The surface this antibody Fv covers is a stretch of β-strands, with neighboring loops and part of a helix, on a GCN5-related N-acetyltransferase from Isoptericola. It mixes exposed backbone, nonpolar side chains and charged groups.

Target sequence: MTGFPDYDVVRDDANGRYEARVRGRGPDAGRVIGMLRFREADGVVVMPSTVTDPAFRGHGVAASLTRAALDDARAAGLRVRPDCWYVDEWIDAHPEYADLRASAGGA

Starting design: VH: EVQLVESGGGLVQPGGSLRLSCAASGFTLSTYGMHWVRQAPGKGLEWVASIRYKGGYTYYADSVKGRFTISADTSKNTAYLQMNSLRAEDTAVYYCARDTDYTTGALLFEYWGQGTLVTVSS VL: DIQMTQSPSSLSASVGDRVTITCRASQSIGDDLAWYQQKPGKAPKLLIYSESFKLSGVPSRFSGSRSGTDFTLTISSLQPEDFATYYCQQTYLSGDRTVTFGQGTKVEIK

Predicted starting complex, target first:
Amino acid sequence: MTGFPDYDVVRDDANGRYEARVRGRGPDAGRVIGMLRFREADGVVVMPSTVTDPAFRGHGVAASLTRAALDDARAAGLRVRPDCWYVDEWIDAHPEYADLRASAGGA
Amino acid sequence: EVQLVESGGGLVQPGGSLRLSCAASGFTLSTYGMHWVRQAPGKGLEWVASIRYKGGYTYYADSVKGRFTISADTSKNTAYLQMNSLRAEDTAVYYCARDTDYTTGALLFEYWGQGTLVTVSS
Amino acid sequence: DIQMTQSPSSLSASVGDRVTITCRASQSIGDDLAWYQQKPGKAPKLLIYSESFKLSGVPSRFSGSRSGTDFTLTISSLQPEDFATYYCQQTYLSGDRTVTFGQGTKVEIK
């Protein structure tokens, strides 16, 4: 049985991003395979971009990053400005996160 | 088999207009950002304009704001660059480009056309 | 606007040499930088983005790294097909969503 490697989503405050990092001891261990950038200002977290390593795409890495970032924003009492197209569509597809959207004035 | 084919380049006088087309195949235009990047002869790359279908957002380099308009026609799977008030410094090869797969909001140009030459000369 | 300054503007090197190209951002952009290769008469080819993500088919001799706002593209053992001009591009999204390329570095093979 082959599978996509296990990974953790970790927050890197120093670089303003969430990272998907491969677990374990395999040849890819510790490799960053996806990122979601963020910055916080005035009770709003702006999420301008999401990227996935081409070798690791198609396995839900962007969704894992998005869920982690949105769950953290909720726990911190922050609203979200999803400048990233992926995050914006993800919120549309997952209505349980709709209440997180910052006001429409954020473009 | 992503393909981008530019057309509409040519010789035009200063103050004139041209419309460039970028015919796309192998993907649906509406799901990706489309971009124009130009390169003057012997010079570097200069980003010109971007369009993101969802939300209708358009972005322009300062050098072309007010003169150029990027658009897309999803029924024809084609992006356009309308260039008005052309100047000699607009002389360049114009490339159209598309975002990478699964990278959004990051303007990363994975797929490129072959370019179309625009020459602005009196 | 974020300015990207590449150095050197050109270099000549022999097959097998280690080549480094530097791109400096005028402000912090994290790791939001991409590298492109362009051969004469061809469209640019994206090699690396987000500092270290290589596209499929990019040879292992290409690598990217960062120190603060200085980004480096390294070709560990230059090959004849690596004769090209290399551009960096910032991908950091500010409120104006502008894109900036470095001015390019021409690599000539002796």
């Amino acid at each position: 049985m082959t599978g996509f490697p296990d990974y953790d989503v970790v927050r890197d405050d120093a670089n303003g991003r969430y990272e998907a990092r491969v677990r374990g001891r395999g040849p890819d261990a510790g490799r960053v395979i996806g990122m979601l950038r963020f910055r916080e200002a005035d009770g709003v977290v702006v999420m301008p971009s999401t990227v996935t390593d081409p070798a690791f795409r198609g396995h839900g890495v962007a969704a894992s990053l998005t869920r982690a970032a949105l769950d953290d924003a909720r726990a911190a009492g922050l609203r979200v400005r999803p400048d990233c197209w992926y995050v914006d569509e993800w919120i549309d597809a997952h209505p349980e996160y709709a209440d997180l959207r910052a006001s429409a004035g954020g473009a | 088999e992503v393909q981008l084919v530019e057309s509409g380049g040519g010789l035009v006088q200063p103050g004139g207009s041209l419309r460039l087309s970028c015919a796309a195949s192998g993907f649906t235009l509406s799901t990706y950002g489309m971009h124009w990047v130009r390169q003057a002869p012997g010079k570097g790359l200069e980003w010109v304009a971007s369009i993101r279908y969802k939300g209708g957002y358009t972005y322009y380099a300062d050098s072309v704001k007010g003169r150029f308009t990027i658009s897309a026609d999803t029924s024809k799977n084609t992006a356009y660059l309308q260039m008005n008030s052309l100047r000699a410094e607009d002389t360049a090869v114009y490339y159209c480009a598309r975002d990478t797969d699964y990278t959004t909001g990051a303007l990363l140009f994975e797929y490129w056309g072959q370019g179309t030459l625009v020459t602005v000369s009196s | 606007d974020i300015q990207m300054t590449q150095s050197p503007s050109s270099l000549s090197a022999s097959v097998g040499d280690r080549v480094t190209i530097t791109c400096r951002a005028s402000q912090s952009i994290g790791d939001d930088l991409a590298w492109y290769q362009q051969k004469p008469g061809k469209a640019p080819k994206l090699l690396i983005y987000s500092e270290s993500f290589k596209l499929s088919g990019v040879p292992s001799r290409f690598s990217g790294s960062r120190s603060g706002t200085d980004f480096t593209l390294t070709i560990s053992s230059l090959q004849p097909e690596d004769f090209a001009t290399y551009y960096c591009q910032q991908t950091y999204l500010s409120g104006d969503r502008t894109v900036t390329f470095g001015q390019g570095t021409k690599v000539e093979i002796k």

Every verdict on binding here is a prediction drawn from a modeled interface, so neither structures nor outcomes are measured. Binder residues are marked VH or VL, and numbering is sequential along each chain. Each mutant is made from the current lead, initially the starting design, and compared with it.

## Mutant 1: VL 53

VL Phe53, in CDR-L2, lies against target Val32, Ile33, Met35 and the run from Val51 to Pro54. What does leucine in place of Phe53 do?

Result: The mutant ranks worse and has no reliable pose. Leucine is nonpolar too, but probably covers this broad patch less well.

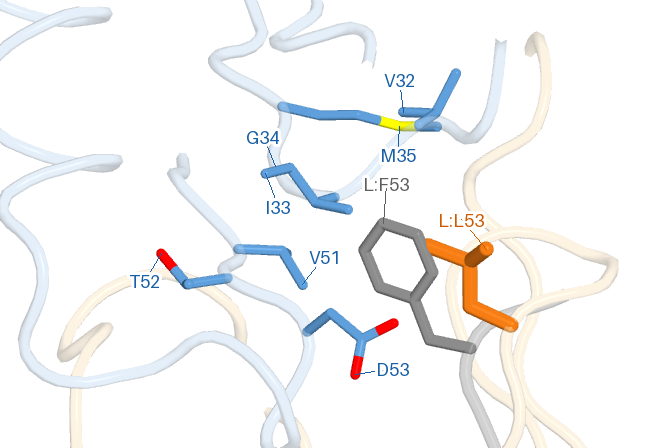
Leucine (orange) in place of VL Phe53 (gray), with target residues including Ile33, Met35 and Val51 (blue). Here and below, any dashes link polar atoms that lie close in one sampled model; the discussion ignores those that don't recur across predictions.

## Mutant 2: VH 52, VL 55

VH Arg52 grazes target Asp83 and Trp85, and VL Leu55 grazes target Pro54. What follows from asparagine in place of Arg52 and arginine in place of Leu55?

Result: By the model, binding is less likely. No dependable pose emerges, and such faint original contacts do not explain the loss.

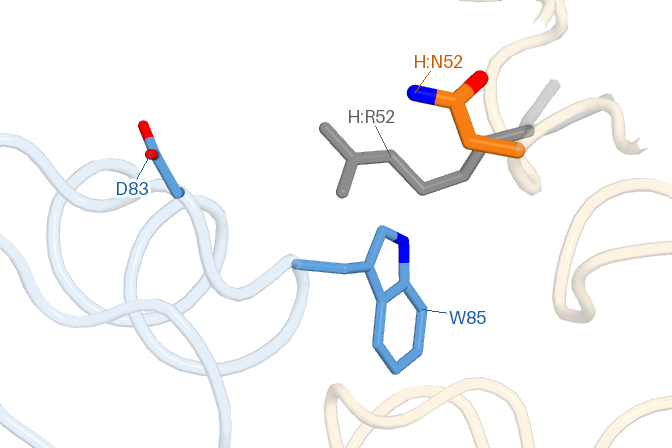
Asparagine in place of VH Arg52, overlaid on the earlier pose, with target Asp83 and Trp85.

## Mutant 3: VH 31

VH Thr31, in CDR-H1, just brushes target Trp85. How does isoleucine in place of Thr31 fare?

Result: It ranks about the same and is not kept. Isoleucine also only brushes the ring, so its extra nonpolar surface seems to go unused.

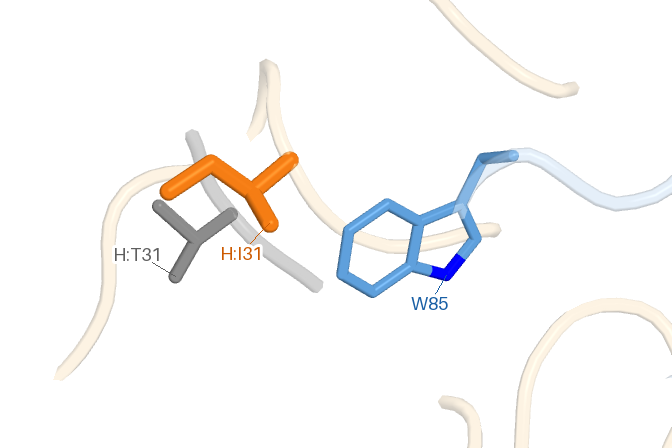
Isoleucine in place of VH Thr31, with target Trp85.

## Mutant 4: VH 54 and 104, VL 53

VH Lys54 touches target Trp85 and forms a salt bridge with Glu89. VH Thr104 contacts target Thr50, Trp85 and Tyr86, and VL Phe53 covers its patch. What happens with arginine in place of Lys54, serine in place of Thr104 and methionine in place of Phe53?

Result: The trio underperforms in silico, without a trustworthy pose. Losing the flat phenyl ring is one plausible cause among the three changes.

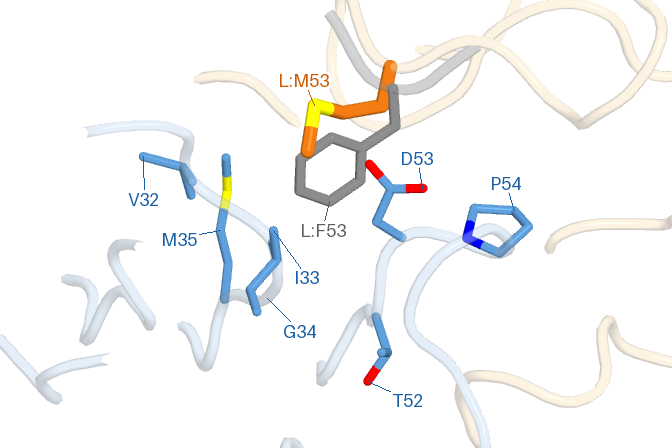
Methionine in place of VL Phe53, with target Ile33, Met35 and Pro54.

## Mutant 5: VH 52, VL 32 and 53

VH Arg52 skims target Asp83 and Trp85, VL Asp32 pairs with target Arg37, and VL Phe53 spans the patch around target Met35. What about tyrosine in place of Arg52, serine in place of Asp32 and arginine in place of Phe53?

Result: This mutant ranks worse, and its placement is uncertain. Removing a salt bridge or putting charge on a largely nonpolar patch could each hurt.

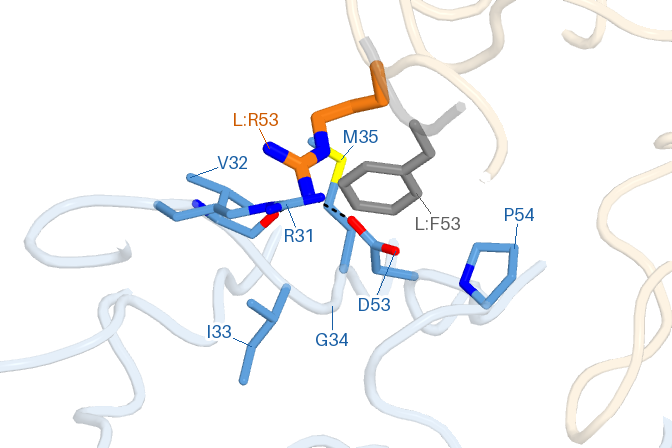
Arginine in place of VL Phe53, with target Val32, Met35 and Asp53.

## Mutant 6: VL 53

VL Phe53 still rests on target Ile33, Met35, Pro54 and their neighbors. How does histidine in place of Phe53 compare?

Result: It is less likely to bind, by the model, and lacks a settled pose. Histidine's ring may be too small and polar for this surface.

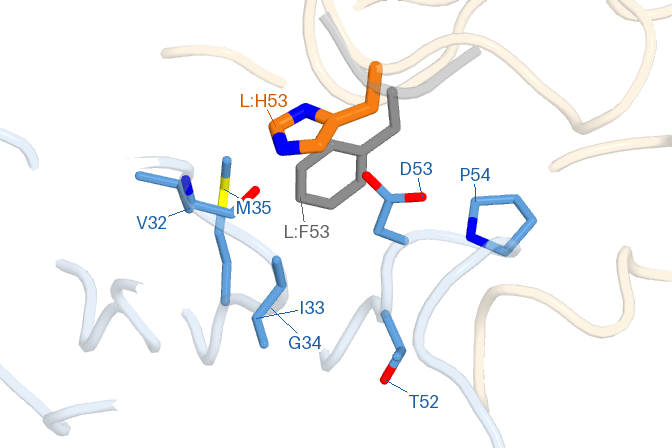
Histidine in place of VL Phe53, overlaid on the earlier pose, with target Ile33, Met35 and Pro54.

## Mutant 7: VH 99, VL 31

VH Asp99, in CDR-H3, has no lasting target contact. VL Asp31 forms a salt bridge with target Arg17 and touches Met35. What comes of asparagine in place of Asp99 and isoleucine in place of Asp31?

Result: The pair ranks better and becomes the current lead. VH Asn99 meets target Trp85, and VL Ile31 lies against target Met35. The pose shifts: VH Gly105 takes over the backbone hydrogen bond to target Thr50 from VH Thr104, and VH Lys54 loses its salt bridge. Improved packing may outweigh the lost charge pairs, though neither mutation is tested alone.

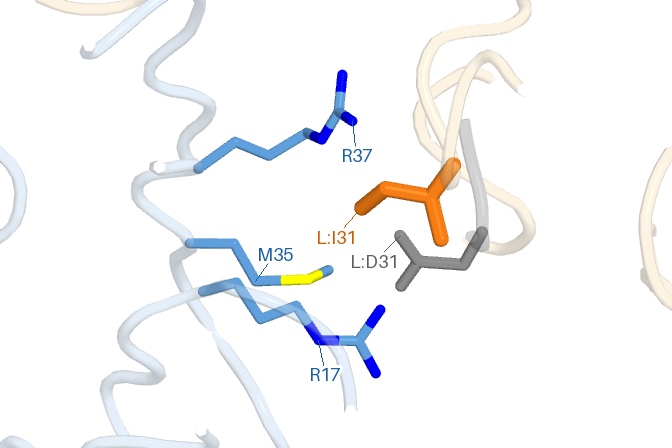
Isoleucine in place of VL Asp31, with target Arg17, Met35 and Arg37.

## Mutant 8: VH 105, VL 53 and 92

VH Gly105 bonds to the backbone of target Thr50, VL Phe53 holds its patch, and VL Tyr92 contacts target Arg39 and Pro48. What is the effect of arginine in place of Gly105, tyrosine in place of Phe53 and lysine in place of Tyr92?

Result: The mutant ranks far worse, with no credible pose. Arginine might crowd the backbone pairing, lysine might repel target Arg39, or tyrosine's hydroxyl might fit poorly.

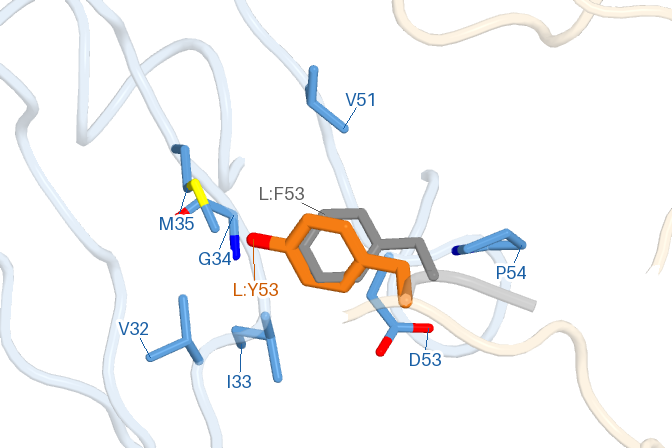
Tyrosine in place of VL Phe53, with target Ile33, Met35 and Val51.

## Mutant 9: VH 105

VH Gly105, in CDR-H3, reaches target Thr50 through backbone alone. What changes with serine in place of Gly105?

Result: Serine outperforms glycine in silico and is carried forward. It keeps the backbone pairing, adds a hydrogen bond to the backbone of target Thr50, and nestles against Cys84 and Trp85. Nearby, VH Tyr102 gains target Tyr86 and VH Thr103 gains target Thr52 and Ala62, while some VL contacts lapse. The small hydroxyl side chain probably helps fasten the loop to the strand.

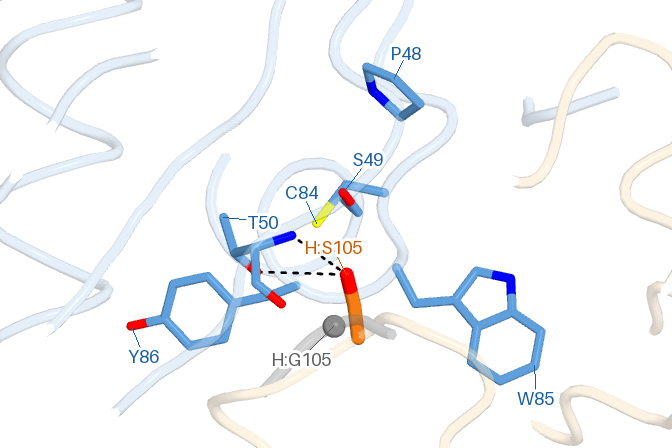
Serine in place of VH Gly105, with target Thr50, Cys84 and Trp85.

## Mutant 10: VH 52, VL 93

VH Arg52 now leans on target Trp85 and forms salt bridges with Asp88 and Glu89. VL Leu93 hardly reaches target Pro48. How do serine in place of Arg52 and valine in place of Leu93 fare?

Result: Binding is far less likely, by the model. VL Val93 touches target Pro48, but VH Ser52 makes no lasting contact. Being short and neutral, serine presumably cannot replace arginine on the acidic helix.

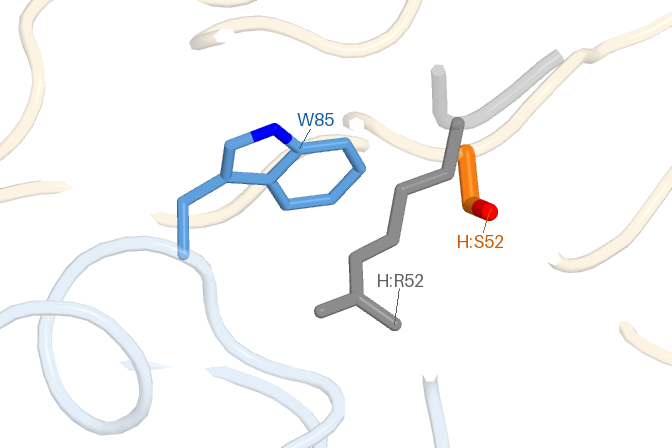
Serine in place of VH Arg52, with target Trp85 and the old binder overlaid on the new pose.

## Mutant 11: VH 54, VL 31

VH Lys54 touches target Glu89, and VL Ile31 touches target Met35. What happens with proline in place of Lys54 and valine in place of Ile31?

Result: The pair underperforms badly in silico and cannot be placed reliably. Proline may distort CDR-H2, and valine offers less surface for packing.

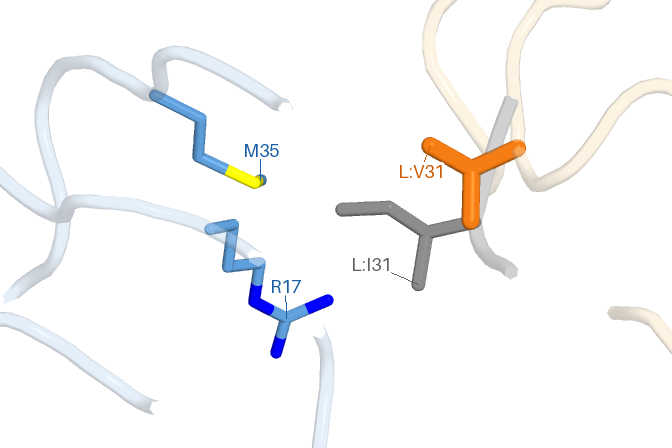
Valine in place of VL Ile31, with target Arg17 and Met35.

## Mutant 12: VH 101, VL 92

VH Asp101 forms a salt bridge with target Arg57. VL Tyr92 lies along target Arg37 and bonds to it through its own backbone. What about tyrosine in place of Asp101 and aspartate in place of Tyr92?

Result: This combination ranks far worse. VH Tyr101 bonds to target Glu89 instead, VL Asp92 is out of steady contact, and CDR-H3 loses hydrogen bonds to target Thr52. The original residues may anchor their loops on the two arginines.

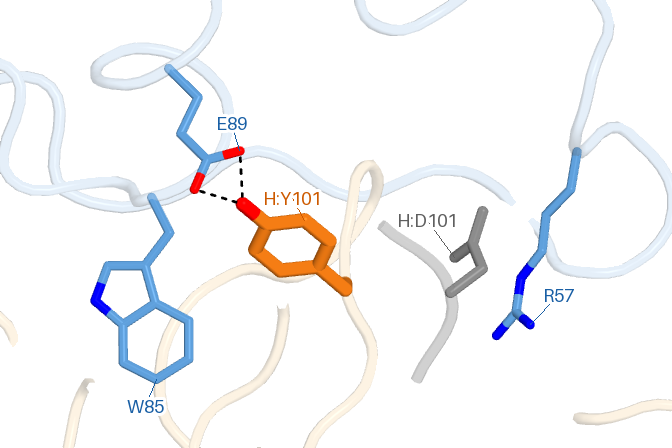
Tyrosine in place of VH Asp101, with target Arg57, Trp85 and Glu89.

## Mutant 13: VH 103, VL 49

VH Thr103 bonds to target Thr52 and touches Ala62 and Tyr86. VL Tyr49, a framework residue, covers target Val51 and Pro54 and bonds to Arg57 and the Thr52 backbone. What follows from glutamine in place of Thr103 and tryptophan in place of Tyr49?

Result: By the model, the mutant is much less likely to bind. Both new residues keep the packing but lose the hydrogen bonds, which suggests that well-placed hydroxyls matter here.

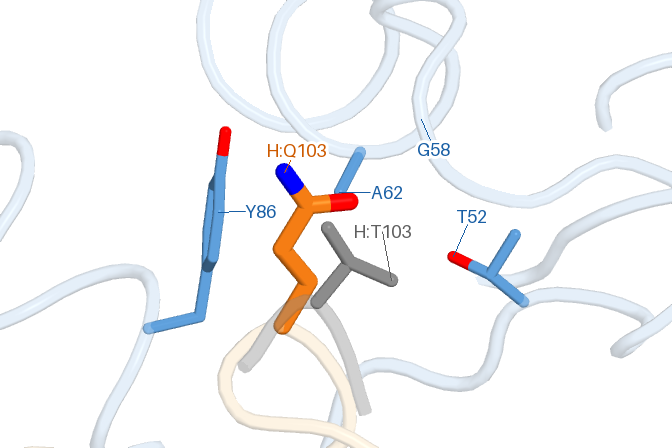
Glutamine in place of VH Thr103, with target Thr52, Ala62 and Tyr86.

## Mutant 14: VH 104 and 107

VH Thr104 touches target Val51 and bonds to the Thr52 backbone, while VH Leu107 has no regular target partner. How do serine in place of Thr104 and tyrosine in place of Leu107 compare?

Result: They outperform the current lead in silico, and both are kept. VH Ser104 retains the hydrogen bond, and VH Tyr107 makes no steady contact. VH Tyr102 gains target Trp85, and the VH Thr103 backbone bonds to target Thr52. The loop may seat more snugly, but credit cannot be divided.

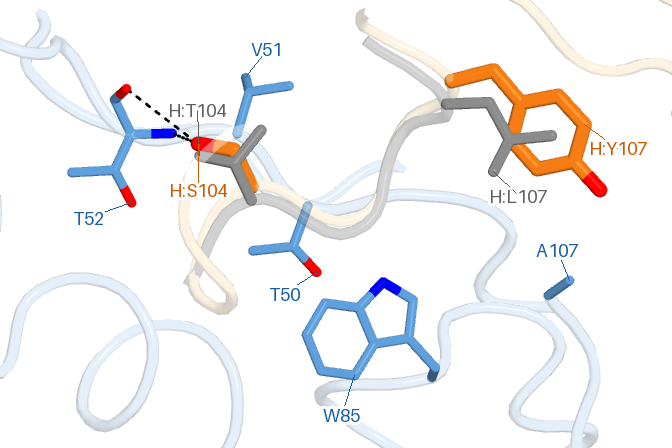
Serine in place of VH Thr104 and tyrosine in place of VH Leu107, with target Val51, Thr52 and Trp85.

## Mutant 15: VL 53 and 95

VL Phe53 covers target Val32 to Met35 and Val51 to Pro54, while VL Gly95 grazes target Arg39. What do arginine in place of Phe53 and aspartate in place of Gly95 bring?

Result: The mutant ranks far worse. VL Arg53 keeps only target Val32 and Met35, and VL Tyr49 loses its hydrogen bonds. VL Asp95 pairs with target Arg39 and Arg81 but sits near the like-charged Asp83. The new salt bridges apparently cannot offset these costs.

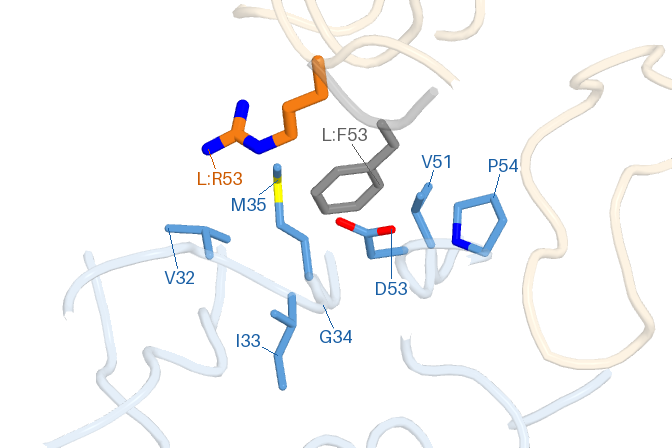
Arginine in place of VL Phe53, with target Val32, Met35 and Pro54.

## Mutant 16: VH 108, VL 49

VH Leu108 brushes target Val51, and VL Tyr49 engages target Val51, Thr52, Pro54 and Arg57. What happens with aspartate in place of Leu108 and glycine in place of Tyr49?

Result: In silico, the pair underperforms by a wide margin, leaving the pose unresolved. Losing tyrosine's ring and hydroxyl is probably costly, and charge beside a valine may add to that.

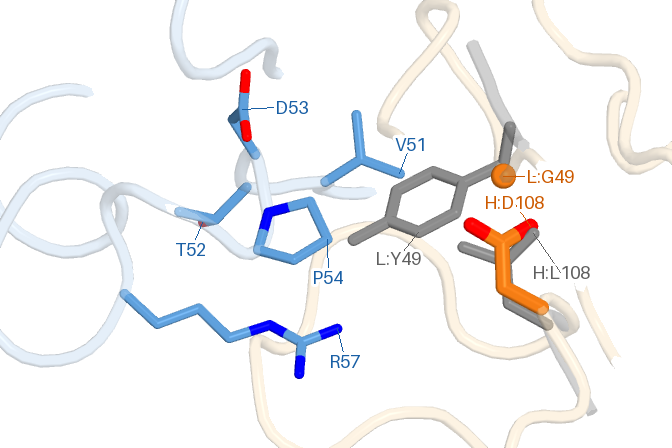
Glycine in place of VL Tyr49 and aspartate in place of VH Leu108, overlaid on the earlier pose, with target Val51, Pro54 and Arg57.

## Mutant 17: VH 33, VL 95 and 99

VH Gly33 and VL Val99 have no lasting target contact, and VL Gly95 skims target Arg39. What comes of isoleucine in place of Gly33, proline in place of Gly95 and threonine in place of Val99?

Result: This mutant is more likely to bind, by the model, and becomes the current lead. VH Ile33 presses against target Trp85 and Ala107. Neither new VL residue makes steady contact, though VL Ser94 gains a hydrogen bond to target Arg37. Isoleucine may fill a gap and proline may stiffen CDR-L3, but neither effect is isolated.

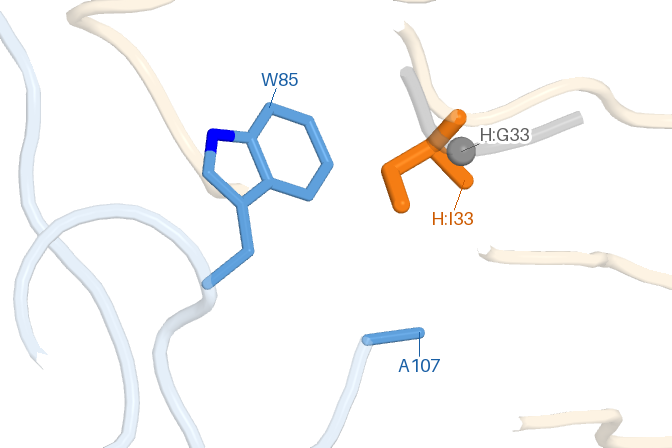
Isoleucine in place of VH Gly33, with target Trp85 and Ala107.

## Mutant 18: VH 52, VL 97

VH Arg52 pairs with target Asp88 and Glu89 and contacts Trp85, Gly106 and Ala107. VL Arg97 touches target Asp83 and bonds to the backbones of Pro48 and Ala107. How do methionine in place of Arg52 and phenylalanine in place of Arg97 fare?

Result: They rank far worse, with no dependable pose. A likely reason is that nonpolar side chains supply neither arginine's charge nor its hydrogen bonds.

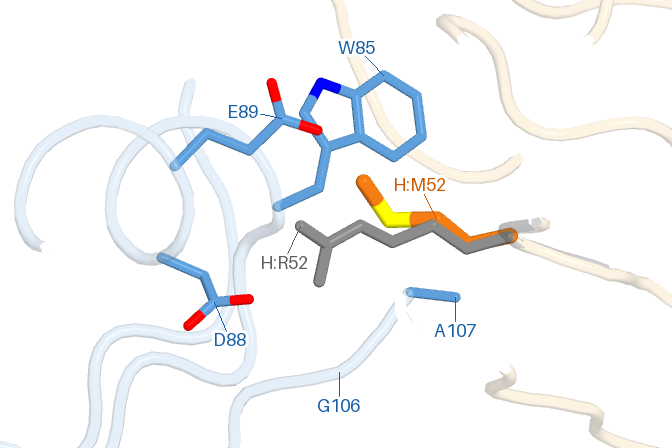
Methionine in place of VH Arg52, overlaid on the earlier pose, with target Trp85, Asp88 and Glu89.

## What the predictions favor

Mutant 17 is the best overall, ranking far better than the start, with a confidently predicted interface. It carries VH Ile33, Asn99, Ser104, Ser105 and Tyr107, plus VL Ile31, Pro95 and Thr99.

Final design: VH: EVQLVESGGGLVQPGGSLRLSCAASGFTLSTYIMHWVRQAPGKGLEWVASIRYKGGYTYYADSVKGRFTISADTSKNTAYLQMNSLRAEDTAVYYCARNTDYTSSAYLFEYWGQGTLVTVSS VL: DIQMTQSPSSLSASVGDRVTITCRASQSIGIDLAWYQQKPGKAPKLLIYSESFKLSGVPSRFSGSRSGTDFTLTISSLQPEDFATYYCQQTYLSPDRTTTFGQGTKVEIK

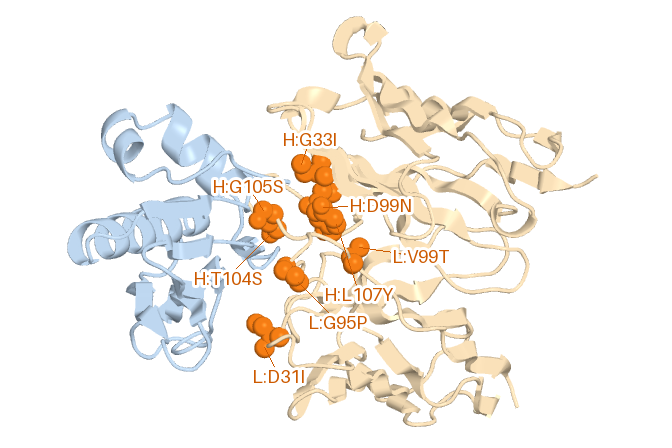
The final complex, with the target pale blue, the binder pale orange and side chains that differ from the start as orange spheres.

The predictions favor small hydroxyl side chains at VH 103 to 105, hydrogen bonding along target Thr50 to Thr52. Serine at VH 105 is the only gain shown by a single mutation. Alongside, they favor phenylalanine at VL 53 for broad packing and tyrosine at VL 49 for both packing and hydrogen bonds. Isoleucines at VH 33 and VL 31, each introduced with other mutations, appear to suit target Trp85 and Met35.

Charge is favored where it has a partner: VH Arg52 with target Asp88 and Glu89, VH Asp101 with target Arg57, VL Asp32 with target Arg37, and VL Arg97 with target backbone. Most of this evidence comes from combined mutations. By the model, it is best to avoid stripping those charges, replacing VL Phe53 or Tyr92, or trading the hydroxyls around target Thr52 for bulk.